# Editing a minibinder against an archaeal winged helix-turn-helix domain

A tyrosine on one helix of the target, an archaeal ArnR1-like winged helix-turn-helix domain-containing protein, marked the site addressed by a 90-residue minibinder. All structures and binding outcomes described here were computed rather than measured.

Target sequence: MRERRSKDRIIYEILKICAEGENITRVVYQANTNFTTIRVYMNLLIKNELVEVLQGYPVLYKTTQKGVAMRDQLGALYQELDDLEPP

Starting binder sequence: MSEEQEKLAREMVEIVLEMAKKKDKSDEEMKKFIKEMVEYYMEEYGLKISKDKAIEVLLSLYFLARLKPGNEKFPEKAVERLKELVKEYQ

Structure prediction before any mutation:
Amino acid sequence: MRERRSKDRIIYEILKICAEGENITRVVYQANTNFTTIRVYMNLLIKNELVEVLQGYPVLYKTTQKGVAMRDQLGALYQELDDLEPP
Amino acid sequence: MSEEQEKLAREMVEIVLEMAKKKDKSDEEMKKFIKEMVEYYMEEYGLKISKDKAIEVLLSLYFLARLKPGNEKFPEKAVERLKELVKEYQ
């Protein structure tokens, strides 16, 4: 059974996975989710210029510089939150 | 066109091989993923293949690769079988 993740966690993972450009099927597998969910989030990220589509067959999805900035902000936030957890 | 279909077939084989190495999902999760992957490639990339036969080839690859990791012939045979299925469809 797949655990539900918050929207921001899924976005963070996609931005990480796509840093060097990646096939959507590998994104679905690596993010441990399904194609419906990834198609929704990927379209959202592309619309907001956080991910760009690289030509190919199959096409690749690559995190933009704007997307890298968001990835890094989310990562820093998550690190801060992890540091608050008890030992 | 057929070069593009072959590229899709090779990509699916590579992904299944990676999944077999990681062993981080249940058999039911893997069956569902493989089905969804084939359906996605048919719908979004126009992969022209028998869905059920393609799924069977990829599932067989998954389980064989788990039984005998590192066997290079299993992925090659799977690619060749998928190419045959593409040709049969057309």

That tyrosine, Y29, shared a helical surface with the target's I24, T25, V28 and F35, beside R26, R39 and a loop carrying Y57 and P58. The binder met this site with its first two helices and their connecting loop. Each round applied edits to the running best, initially the starting design.

## Round 1: F33W and Y40W

In binder helix 2, F33 lay against the target's T25, V28, Y29 and F35, and Y40 against its I24, F35 and R39. The F33W/Y40W variant showed reduced predicted binding. It could not be placed reliably, but tryptophan may have been too bulky at either position.

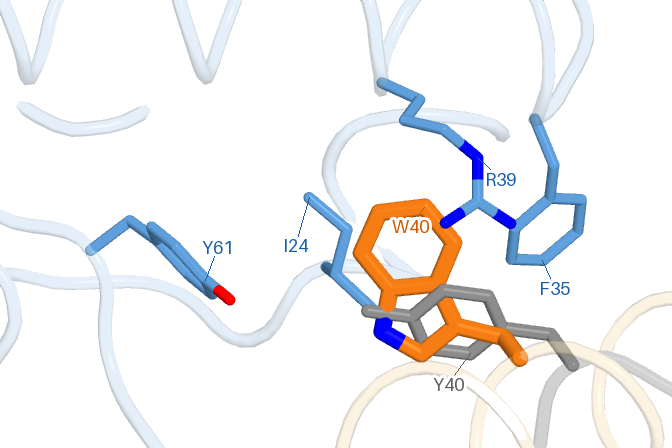
Binder edit Y40W, with the old side chain gray, the new one orange, and target I24, F35, R39 and Y61 blue. In every panel, a dashed line is a polar contact in that particular model; the text counts only contacts that most of the models share.

## Round 2: E18D and E36I

Binder E18, in helix 1, formed a salt bridge with target R26, while E36, in helix 2, rested on target F35. With E18D and E36I applied, contact was expected to weaken. The new contacts were uncertain, leaving aspartate's shorter reach and isoleucine's branching near the backbone as possible causes.

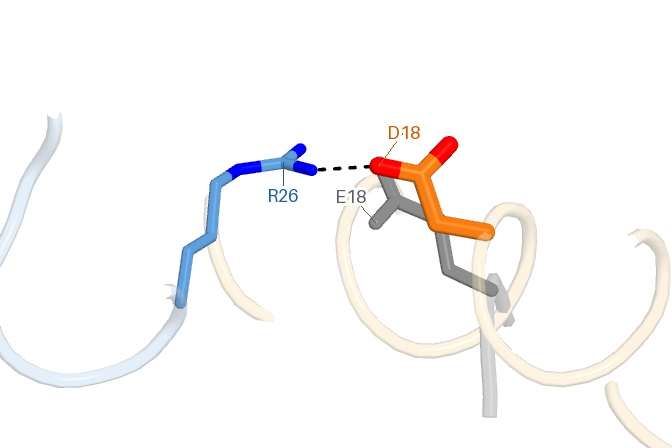
Binder edit E18D beside target R26.

## Round 3: E14P and E44K

Binder E14 (helix 1) and E44 (helix 2) formed salt bridges with target R26 and R39, respectively. Together, E14P and E44K reduced modelled binding. No dependable arrangement emerged; proline may have disrupted the helix, or lysine repelled the target's arginine.

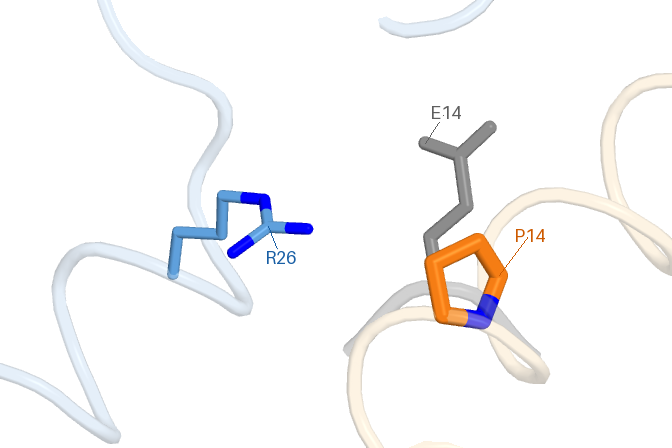
Binder edit E14P beside target R26.

## Round 4: E14W and M37L

Binder E14 paired with target R26, and M37, in helix 2, touched target T25 and F35. E14W with M37L was predicted to strongly disfavor complex formation. The geometry was unresolved, though tryptophan removed a complementary charge and leucine may have fitted less well than flexible methionine.

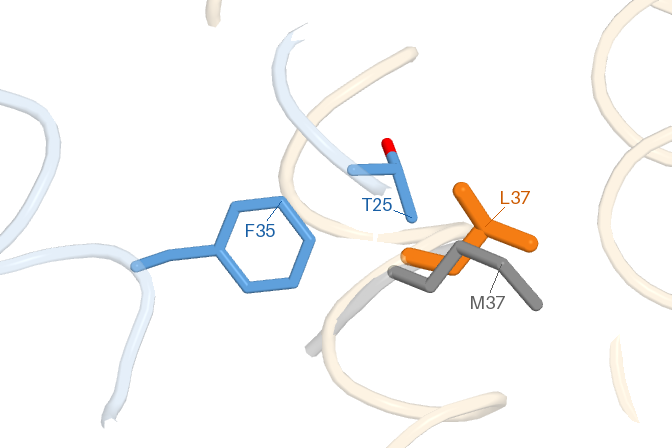
Binder edit M37L with target T25 and F35.

## Round 5: A9L and Y40F

Binder A9, in helix 1, had no stable target contact, whereas Y40 met target I24, F35 and R39. Carrying A9L and Y40F, the binder formed a predicted interaction that roughly matched that of the running best, and the edits were not kept. F40 retained the same partners, suggesting that the ring mattered more than the hydroxyl. Elsewhere, binder K7 lost its hydrogen bond to the backbone of target Y57.

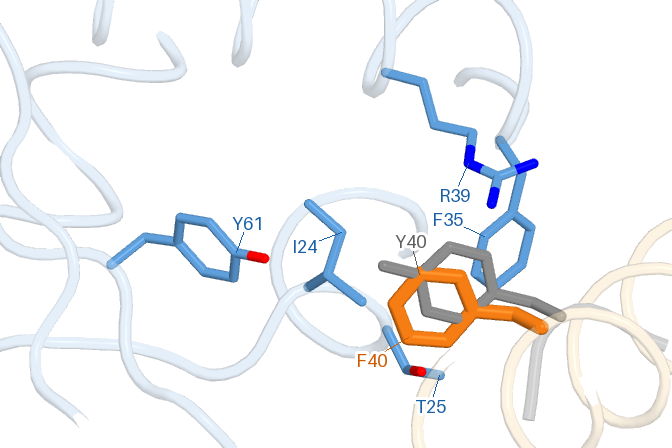
Binder edit Y40F with target I24, T25, F35, R39 and Y61.

## Round 6: L8Y and Y40M

Binder L8, in helix 1, sat against target Y57 and P58, and Y40 against target I24, F35 and R39. The L8Y/Y40M variant showed reduced computed binding. Its placement was unclear, but tyrosine may have crowded the target loop, or methionine failed to replace a flat ring.

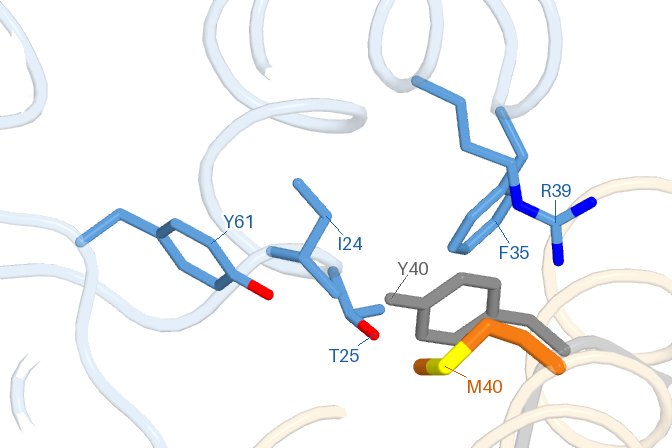
Binder edit Y40M with target I24, T25, F35, R39 and Y61.

## Round 7: K22V and K25V

Binder K22, in helix 1, and K25, in the following loop, both touched target Y29; K25 also hydrogen-bonded to target N32. With K22V and K25V applied, contact was expected to weaken sharply. No reliable complex emerged. Valine lacks both the long chain and the amino group of lysine, and so probably could not maintain these contacts.

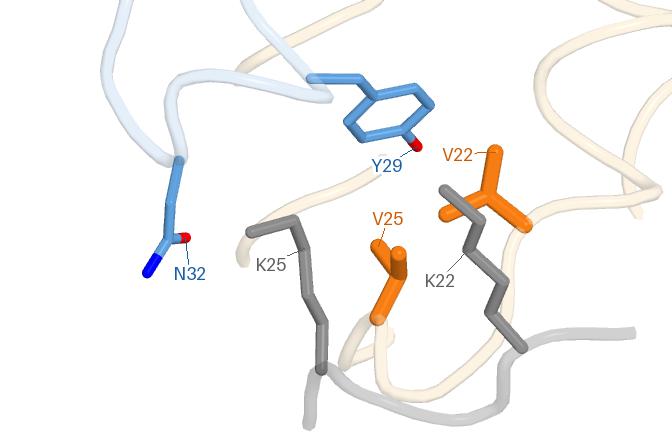
Binder edits K25V and K22V with target Y29 and N32.

## Round 8: D24E and M37F

Binder loop residue D24 hydrogen-bonded to target Y29, while M37 lay against target T25 and F35. In this binder, D24E and M37F reduced predicted binding. The contacts could not be assigned, but a longer acid may have misplaced the hydrogen bond, or a rigid ring overfilled methionine's space.

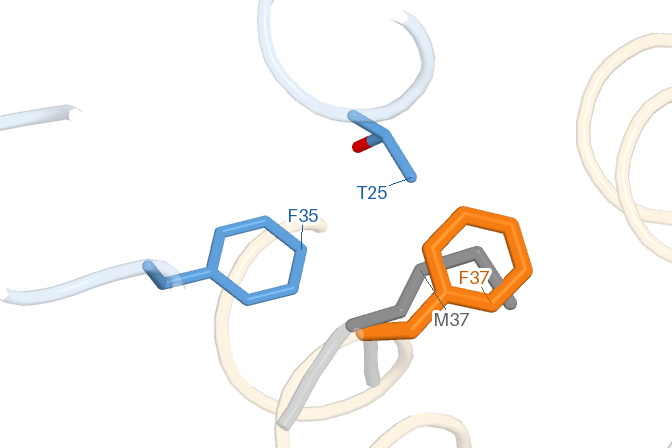
Binder edit M37F with target T25 and F35.

## Round 9: E4N and F33W

Binder E4, early in helix 1, touched target Y57, and F33 nestled among target T25, V28, Y29 and F35. E4N with F33W was predicted to disfavor complex formation. The pose was uncertain. A second loss involving F33W hinted at limited room, although neither round isolated that edit.

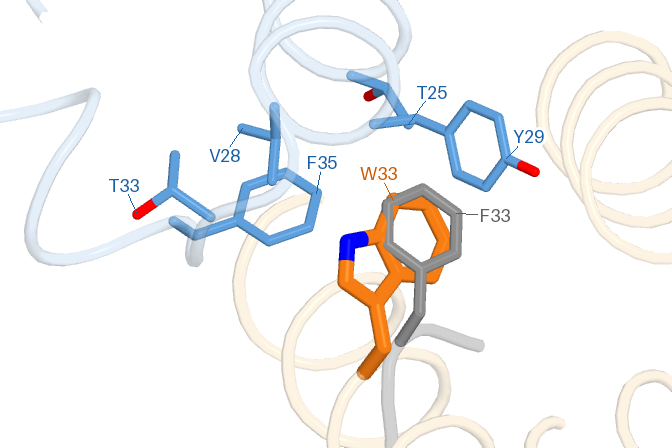
Binder edit F33W with target T25, V28, Y29, T33 and F35.

## Round 10: E11S and E36L

Binder E11, in helix 1, made a hydrogen bond to target N23 and a salt bridge with target R26; E36 touched target F35. Carrying E11S and E36L, the binder formed a weaker predicted interaction than the running best. Its contacts were unresolved, but short, neutral serine was probably a poor substitute for glutamate.

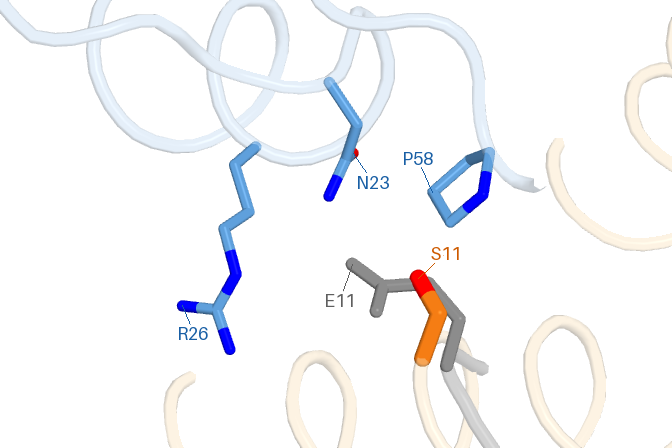
Binder edit E11S with target N23, R26 and P58.

## Round 11: L8M and Y40S

Binder L8 covered target Y57 and P58, and Y40 covered target I24, F35 and R39. The L8M/Y40S variant showed reduced modelled binding. No trustworthy pose resulted. Loss of the ring was again a plausible cause, although position 8 had also changed, as in round 6.

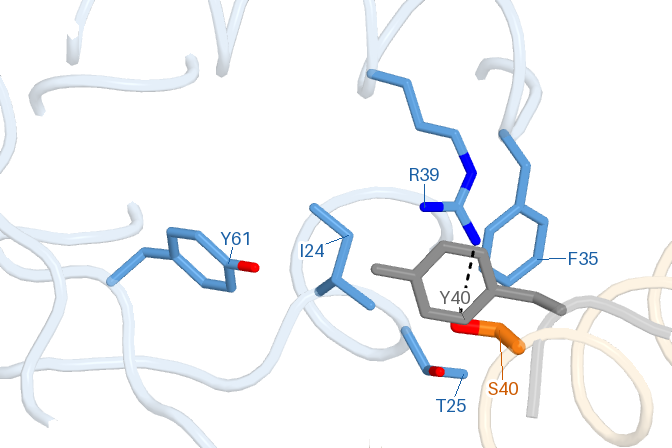
Binder edit Y40S with target I24, T25, F35, R39 and Y61.

## Round 12: E36R and Y40R

Binder E36 and Y40 both touched target F35, with Y40 also reaching target I24 and R39. With E36R and Y40R applied, contact was expected to weaken greatly. The variant could not be positioned with confidence; added positive charge near target R39 may have compounded the loss of aromatic packing.

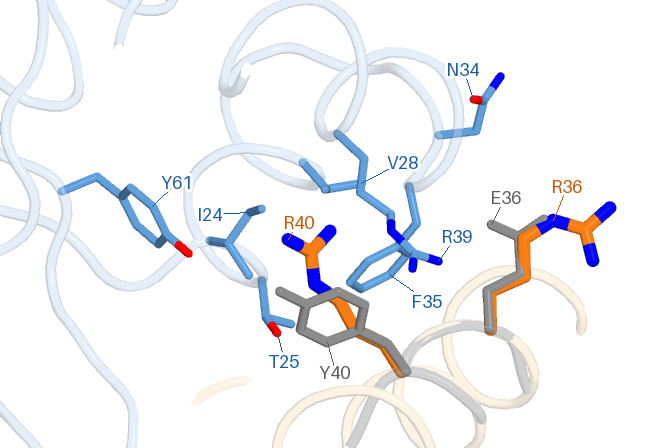
Binder edits Y40R and E36R, laid onto the earlier design's pose, with target I24, T25, V28, N34, F35, R39 and Y61.

## Round 13: K7V and E36L

Binder K7, in helix 1, hydrogen-bonded to the backbone of target Y57, and E36 leaned on target F35. Together, K7V and E36L reduced computed binding. The new arrangement was doubtful. Valine's side chain cannot donate a hydrogen bond, but E36L, shared with round 10, could equally have been responsible.

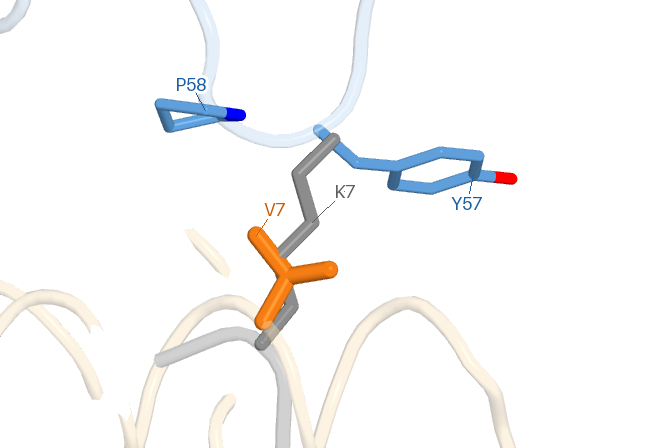
Binder edit K7V with target Y57 and P58.

## Round 14: E11M and E44H

Binder E11 engaged target N23 and R26, and E44 paired with target R39. E11M with E44H was predicted to disfavor complex formation. Although no clear pose was available, removing an acidic partner from each arginine offered a likely explanation.

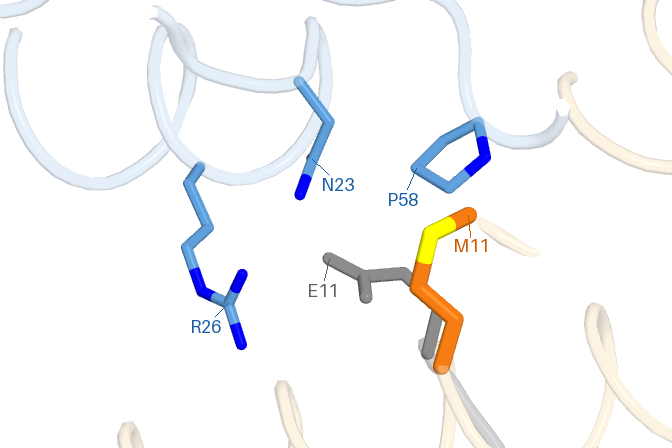
Binder edit E11M with target N23, R26 and P58.

## Round 15: I15L and E18T

In binder helix 1, I15 lay against target T25 and R26, and E18 formed a salt bridge with that arginine. Carrying I15L and E18T, the binder formed a far stronger predicted interaction than the running best, and replaced it.

L15 kept isoleucine's partners and also reached target Y29, while T18 only grazed target R26 and Y29. Binder D24 gained packing against target Y29, and target T25 exchanged its contact with binder F33 for one with Y40. Better enclosure of the target tyrosine, perhaps helped by leucine's preference for helices, may have outweighed the lost salt bridge, although neither edit was tested alone.

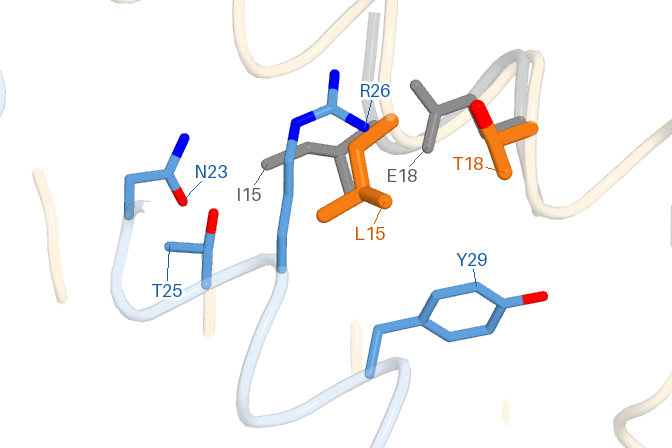
Binder edits I15L and E18T with target N23, T25, R26 and Y29.

## Round 16: L15Q and F33Y

Binder L15 now touched target T25, R26 and Y29, and F33 touched target V28, Y29 and F35. The L15Q/F33Y variant showed greatly reduced predicted binding. Its contacts could not be established, but both edits put polar groups near target Y29, where burying them may have been costly.

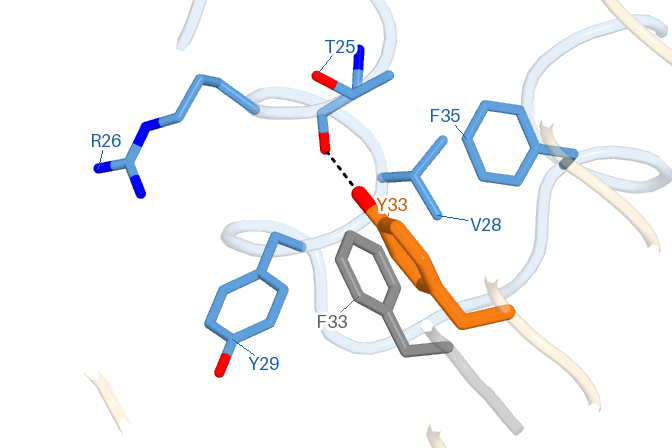
Binder edit F33Y with target T25, R26, V28, Y29 and F35.

## Round 17: E14D and E44D

Binder E14 still paired with target R26, whereas E44 by now only brushed target R39. With E14D and E44D applied, contact was expected to strengthen, and this variant became the running best.

D44 formed a salt bridge with target R39, D14 scarcely reached target R26, and binder Y41 lost its hydrogen bond to target T25. The shorter acid at position 44 may have presented its charge more favorably, but the effects of the two edits could not be separated.

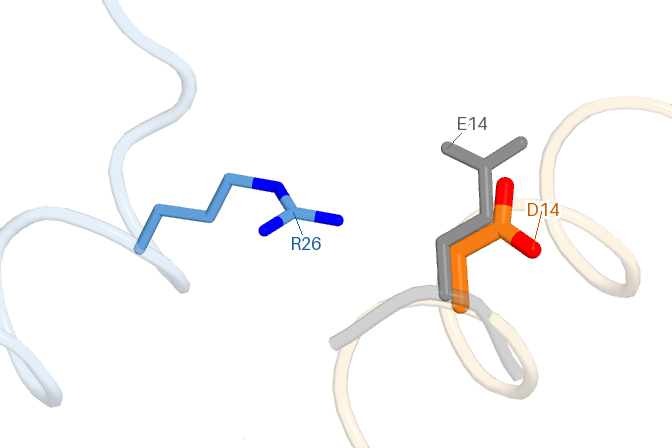
Binder edit E14D beside target R26.

## Round 18: S50D and L61A

Neither binder S50, in a loop, nor L61, in helix 3, made lasting contact with the target. In this binder, S50D and L61A greatly reduced modelled binding and were discarded.

The new residues also lacked stable target contacts. Binder K7 lost its hydrogen bond to target Y57, and binder L15 and Y40 lost packing against target Y29 and T25, respectively. Meanwhile, binder E11, F33 and M37 gained contact with target P58, T25 and F35, in that order. These mixed shifts did not explain so large a loss; shortening L61 may have loosened the binder's core.

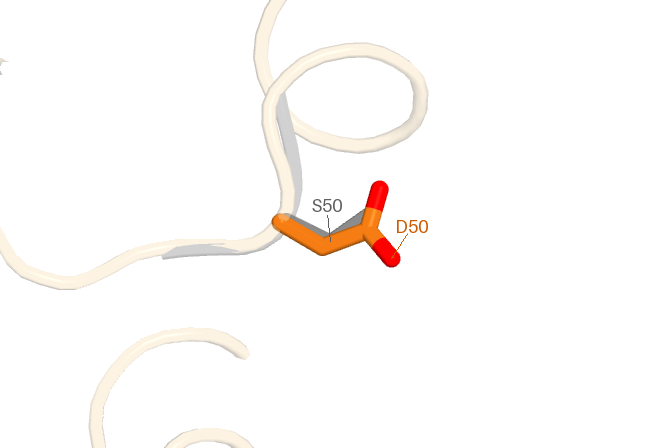
Binder edit S50D, with the old binder laid onto the new pose and no target residue near enough to draw.

## The resulting design: E14D, I15L, E18T and E44D

The overall best design came from round 17. Its interface was modelled with confidence, and its predicted binding was far better than that of the start.

Final binder sequence: MSEEQEKLAREMVDLVLTMAKKKDKSDEEMKKFIKEMVEYYMEDYGLKISKDKAIEVLLSLYFLARLKPGNEKFPEKAVERLKELVKEYQ

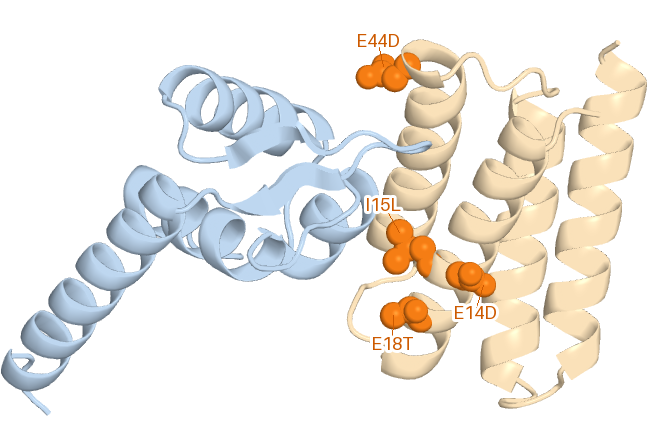
The whole final complex, with the target pale blue, the binder pale orange and the side chains changed from the start as orange spheres.

## What the predictions favored

The predictions favored a largely nonpolar center, with binder L15, M19, F33, M37 and Y40 covering target I24, T25, V28, Y29 and F35. Leucine suited position 15, phenylalanine 33 and methionine 37, while either tyrosine or phenylalanine appeared acceptable at 40. Binder E4, K7, L8, Y41 and Y45 held the target loop around Y57 and P58 through packing and hydrogen bonds, although M19, Y41 and Y45 were never edited.

At the rim, the favored design paired binder E11 with target R26 and binder D44 with target R39. Binder D24 and K25 hydrogen-bonded to target Y29 and N32, and E36 stayed against target F35. Placement of acids seemed to matter more than their number, since the salt bridges from binder positions 14 and 18 disappeared in rounds that improved predicted binding.

Because all edits came in pairs, individual cautions remained inferences. On the binder, the predictions argued against larger or more polar residues at 15, 33 and 37, loss of the ring at 40, replacement of E36, and loss of the acids at 11 and 44. They also disfavored valine in place of the contacting lysines, proline in helix 1, and trimming a leucine that may have supported the fold from outside the interface.